Engineer: How does a nanobody grip a helical surface where charged side chains, costly to strip of water, sit beside nonpolar ones? The target is the Arabidopsis thaliana F-box protein SKIP19.

Target sequence: MASSSSPPAAMEVGESTNWTELPPELTSAILHRLGAIEILENAQKVCRSWRRVCKDPSMWRKIDMHNLGDLDDMDYNLEIMCRHAVDRSQGGLVDIGIWYFGTVDLLNYIAHRSSNLRSLRLIRCSQITDDGFVEAVVKLPLEELELSYCSFSVESLRVVGQCCLNMKTLKLNKHPQKENDDDALAIAETMPKLRHLQLCGNGLSDTGLNAILDNCSNLEHLDLRRCFNVNLVGDLQKRCFESVKVVRHPNDSIHDIDIGSSEDEDPYDFSDIDLMSGDDDFEGYYDFSGASDFSDYDQFDF

Starting nanobody: QVQLQESGGGLVQAGGSLRLSCAASEDEFKFYTMGWYRQAPGKEREFVATISRSGSTNYADSVKGRFTISRDNAKNTVYLQMNSLKPEDTAVYYCAANWETPLEDFDYWGQGTQVTVSS

Backbone model:
């Protein structure tokens, strides 16, 4: 009977623990919390044990390429890095999120190599055409799709619903729109198996919402934040309570949704601190006294 | 997926020189650590040289002073200049690529090119 060693996790991980000597299972649990960028640029460089875990295809079943969108300052190219991460999955990729840098070529790379992809999240990817998106997505057995602050047409959404017959989760987030029920009607027509629907900023009216409730009978979560053309009161509100377990209302807080540039809306840190106001332009006055361009490459590029 | 193609192998007399090249299929190979490994008949594959993203090099003791690794990022190519060749340098030489790290266990490998050093 093999004796199992069951080190008390808290004690084994305390201040005296050598992180490079942890069992692979614990290392994997820690590293699963990291995004792909942190793994590839930092974690895999720590030691051979961590490198081995970082190369295991099971670490790459989910790829999170979250970033801040200021890509020009990096020593690496996120699209190429993403392709490398997909290669490490060895065909086992089931969930991928891409912020900003997504392209048609990248989607095709993923689709050709990830036949079991169930979840695709595209956030602020403005370089992808409707035709390129549709072509890639119809090859995939998607059950979850996020399109946040992307400019895809309702026709593309309809084709996706017609081809991805097991869609369970849709997040379709936009800056607040004028009244328009087209997205809601396409969803109602093509995605009857939805359990989770997020439509932040959608232009749908009470008519579009009723169509969704008529046709998406499995809906458990409905997020209508910033849907300012829905009047969720009276009979419609009752209908939502009877049909859906969790409903977010048009005026509910959106702190958990990534909207717009955070600089436009950062209520904490903006204003007034000299270092921030030493913003270049402001220092603008900053006077530029012959401040030579000291080769910022030395300060910023690494 | 990065694809690597070696060239420049061949037959050479002891004391001679060869230059191996490895062309990478990806335009952005400059983000990778590149390496050369070799495998002689009946032996395990062994490390020869690496060159990092920034150009830092590392060599096996058996080749230090005789071999030089270099890279040309504009051509997506890494080179191995092999001077003062010895019969024990006879092997199939493999190009390898890895996302930038000082640690080995490379992600991509070429098919290899034969180098034969006659006595």
């Amino acid at each position: 009977m093999a004796s199992s060693s069951s080190p008390p996790a808290a004690m084994e991980v305390g201040e005296s623990t050598n992180w490079t000597e942890l069992p692979p299972e614990l290392t994997s649990a820690i590293l699963h919390r990291l995004g792909a960028i942190e793994i590839l640029e930092n974690a895999q460089k720590v030691c051979r044990s961590w490198r081995r875990v970082c190369k295991d295809p099971s670490m790459w079943r989910k790829i999170d390429m979250h970033n801040l969108g200021d890509l020009d300052d990096m020593d690496y190219n996120l699209e190429i890095m993403c392709r490398h991460a997909v290669d490490r999955s060895q065909g086992g990729l089931v969930d991928i999120g891409i912020w900003y840098f997504g392209t048609v070529d990248l989607l095709n790379y993923i689709a050709h190599r990830s036949s079991n992809l169930r979840s695709l999240r595209l956030i602020r990817c403005s370089q992808i055409t409707d035709d390129g998106f549709v072509e890639a997505v119809v090859k995939l057995p998607l059950e979850e799709l996020e399109l946040s602050y992307c400019s895809f047409s309702v026709e593309s959404l309809r084709v996706v619903g017609q081809c991805c017959l097991n869609m369970k989760t849709l997040k379709l987030n936009k800056h607040p729109q004028k009244e328009n029920d087209d997205d809601a009607l396409a969803i109602a027509e093509t995605m009857p198996k939805l359990r989770h629907l997020q439509l932040c900023g959608n232009g749908l009216s009470d008519t579009g919402l009723n169509a969704i409730l008529d046709n998406c009978s499995n809906l458990e979560h409905l997020d209508l934040r910033r849907c300012f053309n829905v009047n969720l009161v009276g009979d419609l509100q009752k209908r939502c309570f009877e049909s859906v377990k969790v409903v977010r209302h048009p005026n509910d807080s959106i702190h958990d949704i990534d909207i717009g540039s955070s600089e436009d809306e950062d209520p904490y840190d903006f204003s007034d601190i000299d270092l921030m106001s030493g913003d270049d332009d402001f220092e603008g006055y900053y006077d530029f006294s012959g401040a030579s361009d000291f080769s910022d490459y030395d300060q910023f590029d690494f | 997926q990065v694809q690597l193609q070696e060239s420049g192998g061949g037959l050479v007399q002891a004391g001679g020189s060869l230059r191996l090249s490895c062309a990478a299929s990806e335009d952005e190979f400059k983000f990778y650590t590149m390496g050369w490994y070799r495998q002689a008949p009946g032996k395990e594959r062994e490390f020869v040289a690496t060159i990092s993203r920034s150009g830092s090099t590392n060599y096996a003791d058996s080749v230090k002073g005789r071999f030089t690794i270099s890279r040309d990022n504009a051509k997506n190519t890494v080179y191995l200049q092999m001077n003062s060749l010895k019969p024990e340098d006879t092997a199939v030489y493999y190009c390898a690529a890895n996302w930038e790290t000082p640690l080995e266990d490379f992600d991509y490998w070429g098919q290899g090119t034969q180098v034969t050093v006659s006595s």

Analyst: Every gain, loss or tie here is a computed estimate, as is every structure; nothing is measured. Numbering runs sequentially along each chain, without an antibody scheme.

Engineer: In the binder's CDR3, W99 lies against target L40, Y76, I80, M81 and H84 and hydrogen-bonds to E41. I need something at least as good as the starting baseline. Does W99R clear that bar?

Analyst: No, it is predicted to fall short, with no reliable placement. Arginine probably suits this largely nonpolar patch poorly.

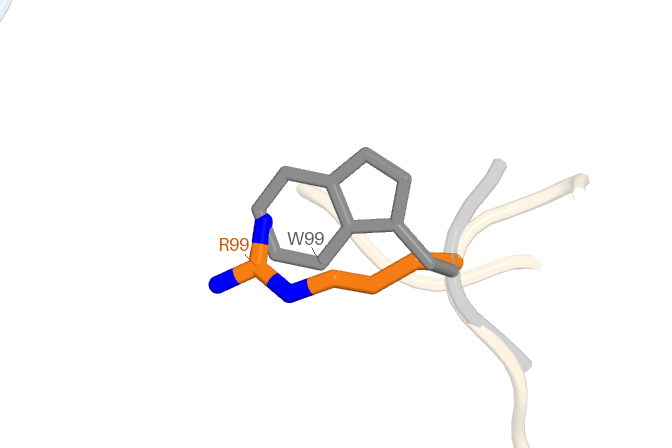
W99R, with the old binder overlaid on the new pose, shows the old side chain in gray and the new in orange, while target residues, otherwise blue, are too distant to draw. Dashes in these pictures mark polar contacts in a single prediction; the text goes by what most predictions agree on, which may be fewer bonds.

Engineer: Binder N98, in CDR3, hydrogen-bonds to target R51. Claim: N98Y binds better than the baseline. Agree or disagree?

Analyst: Disagree; predicted binding is worse, and the pose is uncertain. The ring may be too bulky here.

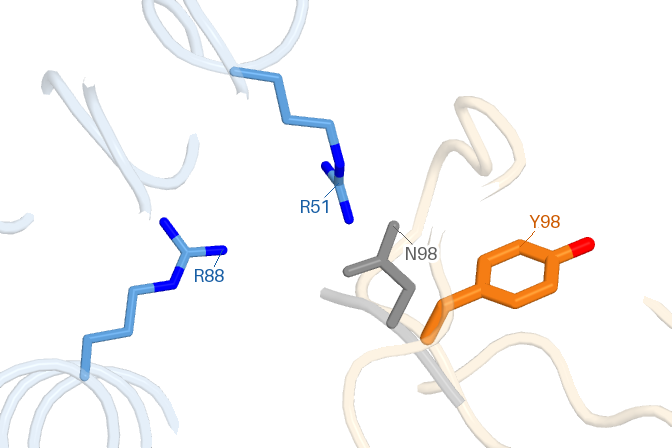
N98Y is shown with target R51 and R88.

Engineer: Say whether N98D, replacing that same partner of target R51, hurts or helps.

Analyst: It helps predicted binding greatly and becomes the baseline. D98 forms salt bridges with target R51, K55 and R88 and hydrogen-bonds to H84. The pose shifts: binder T101 gains a hydrogen bond to R51, and binder F106 loses its backbone bond to K55. Aspartate keeps asparagine's size while adding a charge that likely offsets this basic cluster.

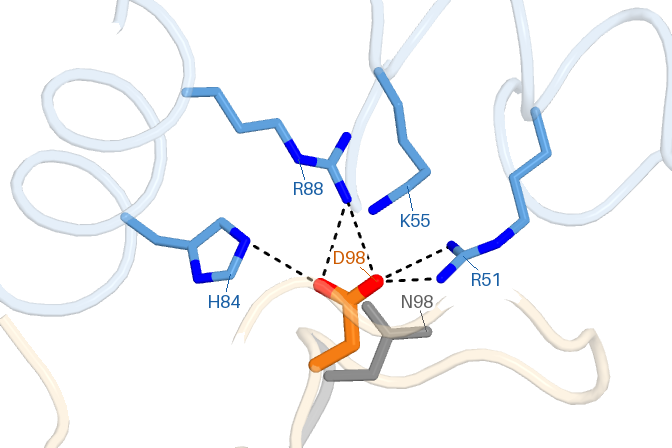
N98D is shown with target R51, K55, H84 and R88, the old binder overlaid on the new pose.

Engineer: Binder E100, in CDR3, rests against target K45. Is the E100R mutant stronger than the baseline?

Analyst: No, it is predicted to be far weaker. R100 pairs with target E41, touches F294, S295 and Y297, and bonds through its backbone to K45, but brings positive charge near that lysine. Binder T50 and S52 also reach the target's tail. Repulsion may outweigh these gains, along with lost links from binder R53, D98 and Y32 to target E41, K55 and H84, respectively.

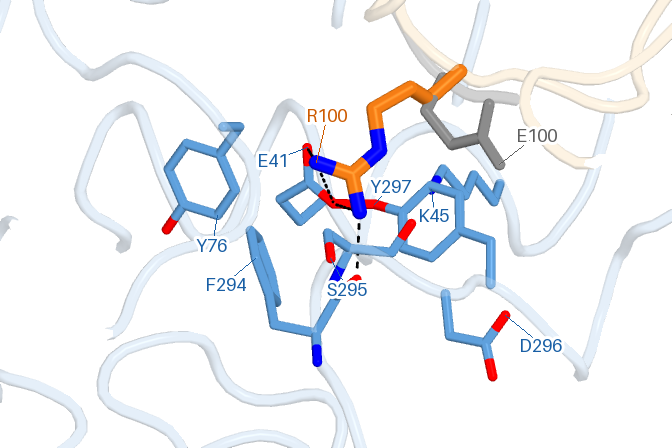
E100R is shown with target E41, K45, Y76 and F294 through Y297.

Engineer: Binder F106, in CDR3, only grazes target R51 and K55. Does F106H at least match the baseline?

Analyst: No, it falls far short in the prediction, without a dependable pose. Those faint contacts don't explain it; perhaps phenylalanine supports the loop's shape.

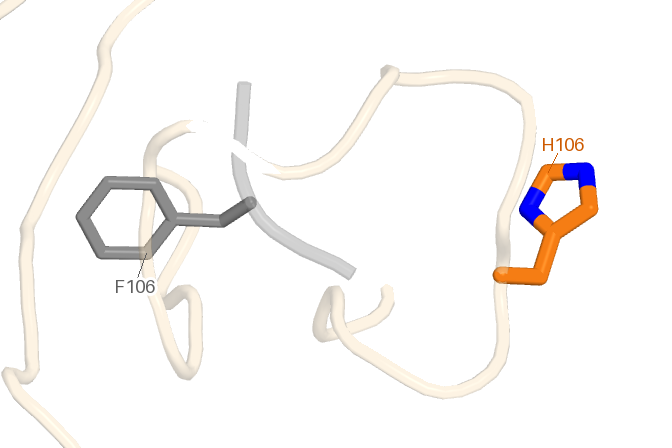
F106H is shown with the old binder overlaid on the new pose and no target residue within drawing range.

Engineer: In CDR2, binder R53 forms a salt bridge with target E41 and leans on Y76. Claim: R53H improves on the baseline. Agree?

Analyst: Disagree; modelled binding is much worse, and no clear pose emerges. Histidine, shorter and mostly neutral, probably cannot sustain that bridge.

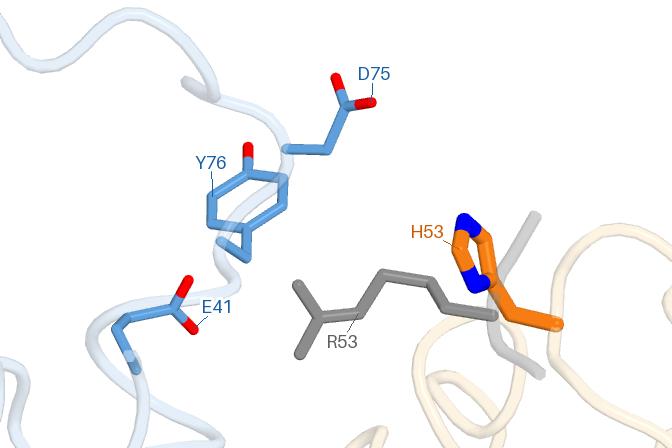
R53H is shown with target E41, D75 and Y76.

Engineer: Back at binder E100, which rests on target K45, does E100D hurt or help?

Analyst: It helps predicted binding, making N98D/E100D the baseline. D100 forms a salt bridge with K45, although binder T101 loses its hydrogen bond to target R51. The shorter side chain seems to position the same charge better.

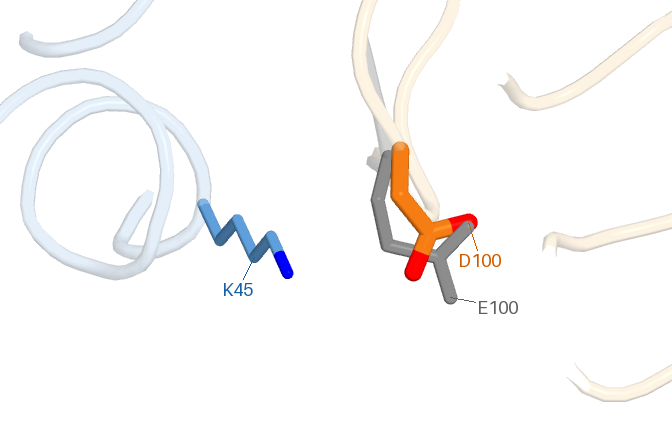
E100D is shown with target K45.

Engineer: D100L replaces that aspartate paired with target K45. Is this mutant stronger?

Analyst: No, it is expected to be far weaker, and its placement is unresolved. Leucine cannot form the bridge. Together with the arginine result, this suggests the position needs an acid.

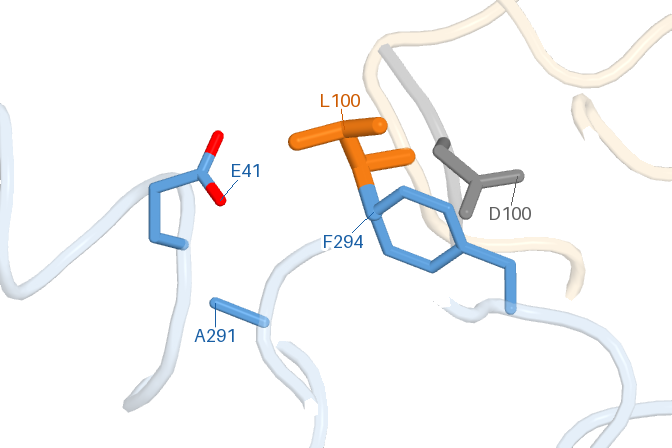
D100L is shown with target E41, A291 and F294, the old binder overlaid on the new pose.

Engineer: Binder W99 still covers the target's nonpolar patch and bonds to E41. Is W99M at least as good as the baseline?

Analyst: No, computed binding falls far below it, with no trustworthy pose. Methionine is nonpolar but lacks the broad ring and its hydrogen-bond donor, so hydrophobicity alone seems insufficient.

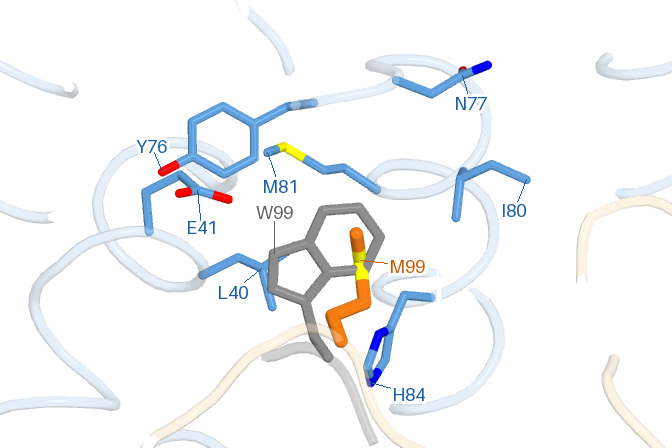
W99M is shown with target L40, E41, Y76, N77, I80, M81 and H84.

Engineer: In CDR1, binder D27 just brushes target I80. Claim: D27N makes a better binder. Agree or disagree?

Analyst: Disagree; it is predicted to be about equal, so the baseline stays. N27 only skims target R83, probably too lightly to matter. Binder framework residues E44 and R45 pick up contacts at target M1 and A2, without evident benefit.

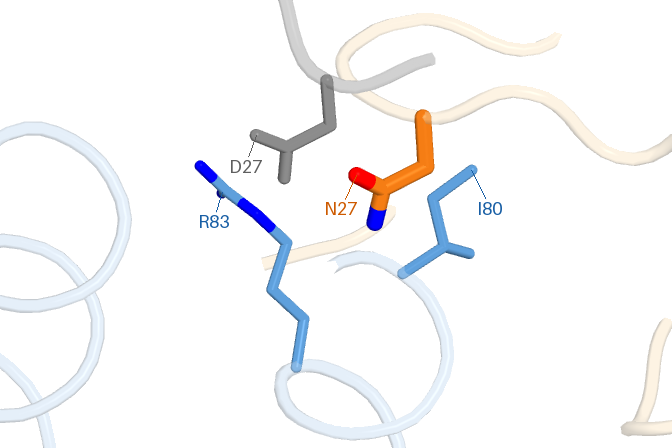
D27N is shown with target I80 and R83.

Engineer: Say whether W99K hurts or helps, replacing the binder ring that sits against target L40, Y76, I80, M81 and H84.

Analyst: It hurts predicted binding badly and leaves the pose in doubt. Lysine likely gives up the ring's packing while bringing a charge that is costly to bury.

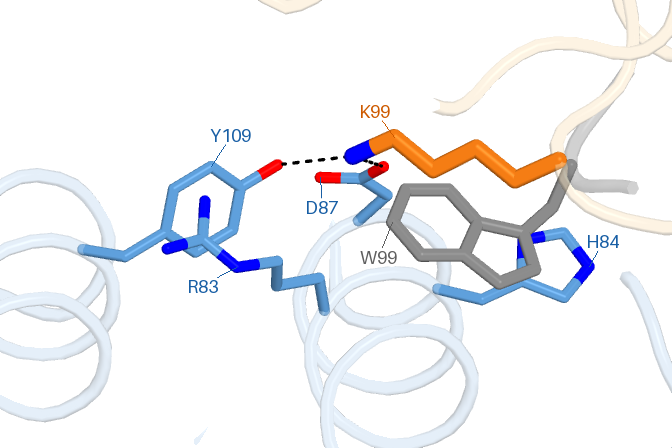
W99K is shown with target R83, H84, D87 and Y109, the old binder overlaid on the new pose.

Engineer: Binder D27 still hardly reaches target I80. Is D27R stronger than the baseline?

Analyst: Yes, it is modelled as stronger, and the baseline becomes D27R/N98D/E100D. R27 lies along target I80 and R83, forms a salt bridge with D87 and hydrogen-bonds to Y109. Binder E26 gains a bridge to R83 and contact with Y109, while binder R53 settles against target Y76. Since neutral asparagine makes little difference, arginine's reach and positive charge probably matter more than removing the acid.

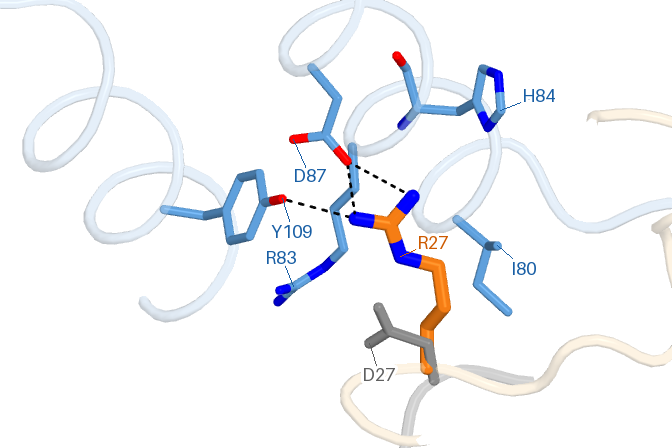
D27R is shown with target I80, R83, H84, D87 and Y109.

Engineer: Binder W99 keeps its nonpolar contacts and its bond to target E41. Does W99L meet the bar this baseline sets?

Analyst: No, it is predicted to miss by a wide margin. L99 retains only target M81 and H84, and the pose shifts. Binder Q1 gains contacts with target D87 and Y109, but binder E26 loses R83 and Y109, and R27 leaves I80. Leucine appears too small to span the patch.

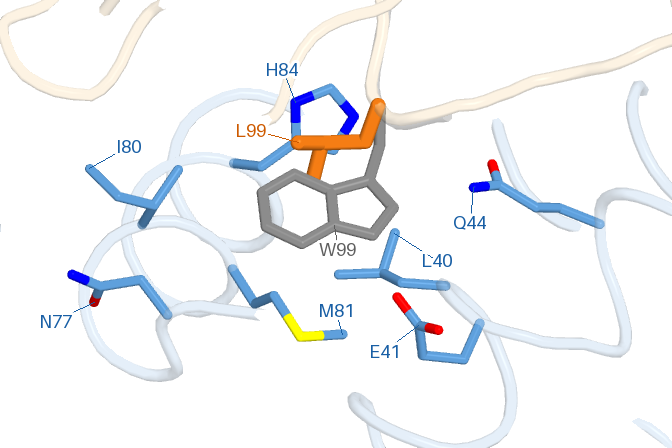
W99L is shown with target L40, E41, Q44, N77, I80, M81 and H84.

Engineer: In CDR1, binder F31 nestles against target D75, Y76, N77 and I80. Claim: F31M beats the baseline. Agree?

Analyst: Disagree; predicted binding is about the same, so F31 stays. M31 keeps those contacts except D75. Binder Q1 and Y32 gain contacts with target R113 and I80, respectively, while binder E26 and R53 lose theirs with Y109 and Y76. A flexible nonpolar side chain apparently serves about as well here.

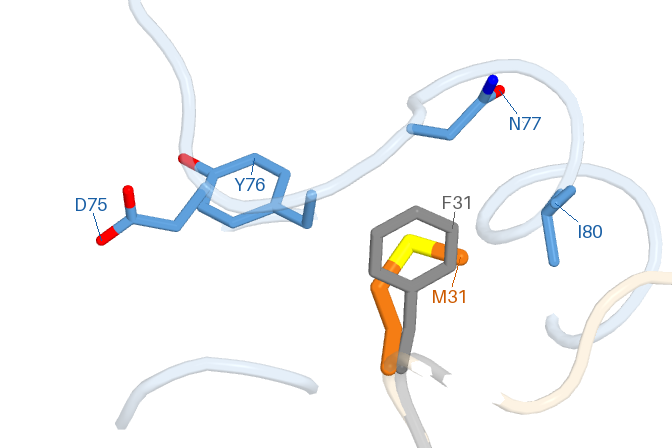
F31M is shown with target D75, Y76, N77 and I80.

Engineer: Which design ranks highest overall?

Analyst: The one with the substitutions D27R/N98D/E100D. It is predicted to bind far better than the start, with a confidently modelled interface.

Its sequence: QVQLQESGGGLVQAGGSLRLSCAASEREFKFYTMGWYRQAPGKEREFVATISRSGSTNYADSVKGRFTISRDNAKNTVYLQMNSLKPEDTAVYYCAADWDTPLEDFDYWGQGTQVTVSS

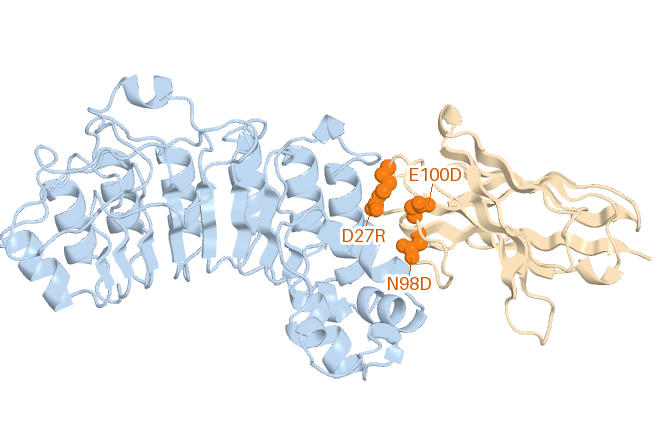
The whole complex shows the target in pale blue and the binder in pale orange, with the D27R/N98D/E100D side chains as orange spheres.

Engineer: What does this target want from a binder?

Analyst: The predictions favor an acidic CDR3 around a tryptophan anchor. Aspartate at binder position 98 meets target R51, K55 and R88, and aspartate at 100 pairs with K45. Binder E104 and D107 add salt bridges, though no mutant tests them. W99 spans the nonpolar patch and bonds to target E41.

Positive charge is favored where it suits the local partners: binder R27 faces target D87, and binder R53 faces E41. Binder position 31 accepts phenylalanine or methionine.

On the binder, the predictions argue against charged or smaller aliphatic residues at 99, tyrosine at 98, arginine or leucine at 100, and histidine at 53. They also favor keeping phenylalanine over histidine at 106, despite how little it touches the target.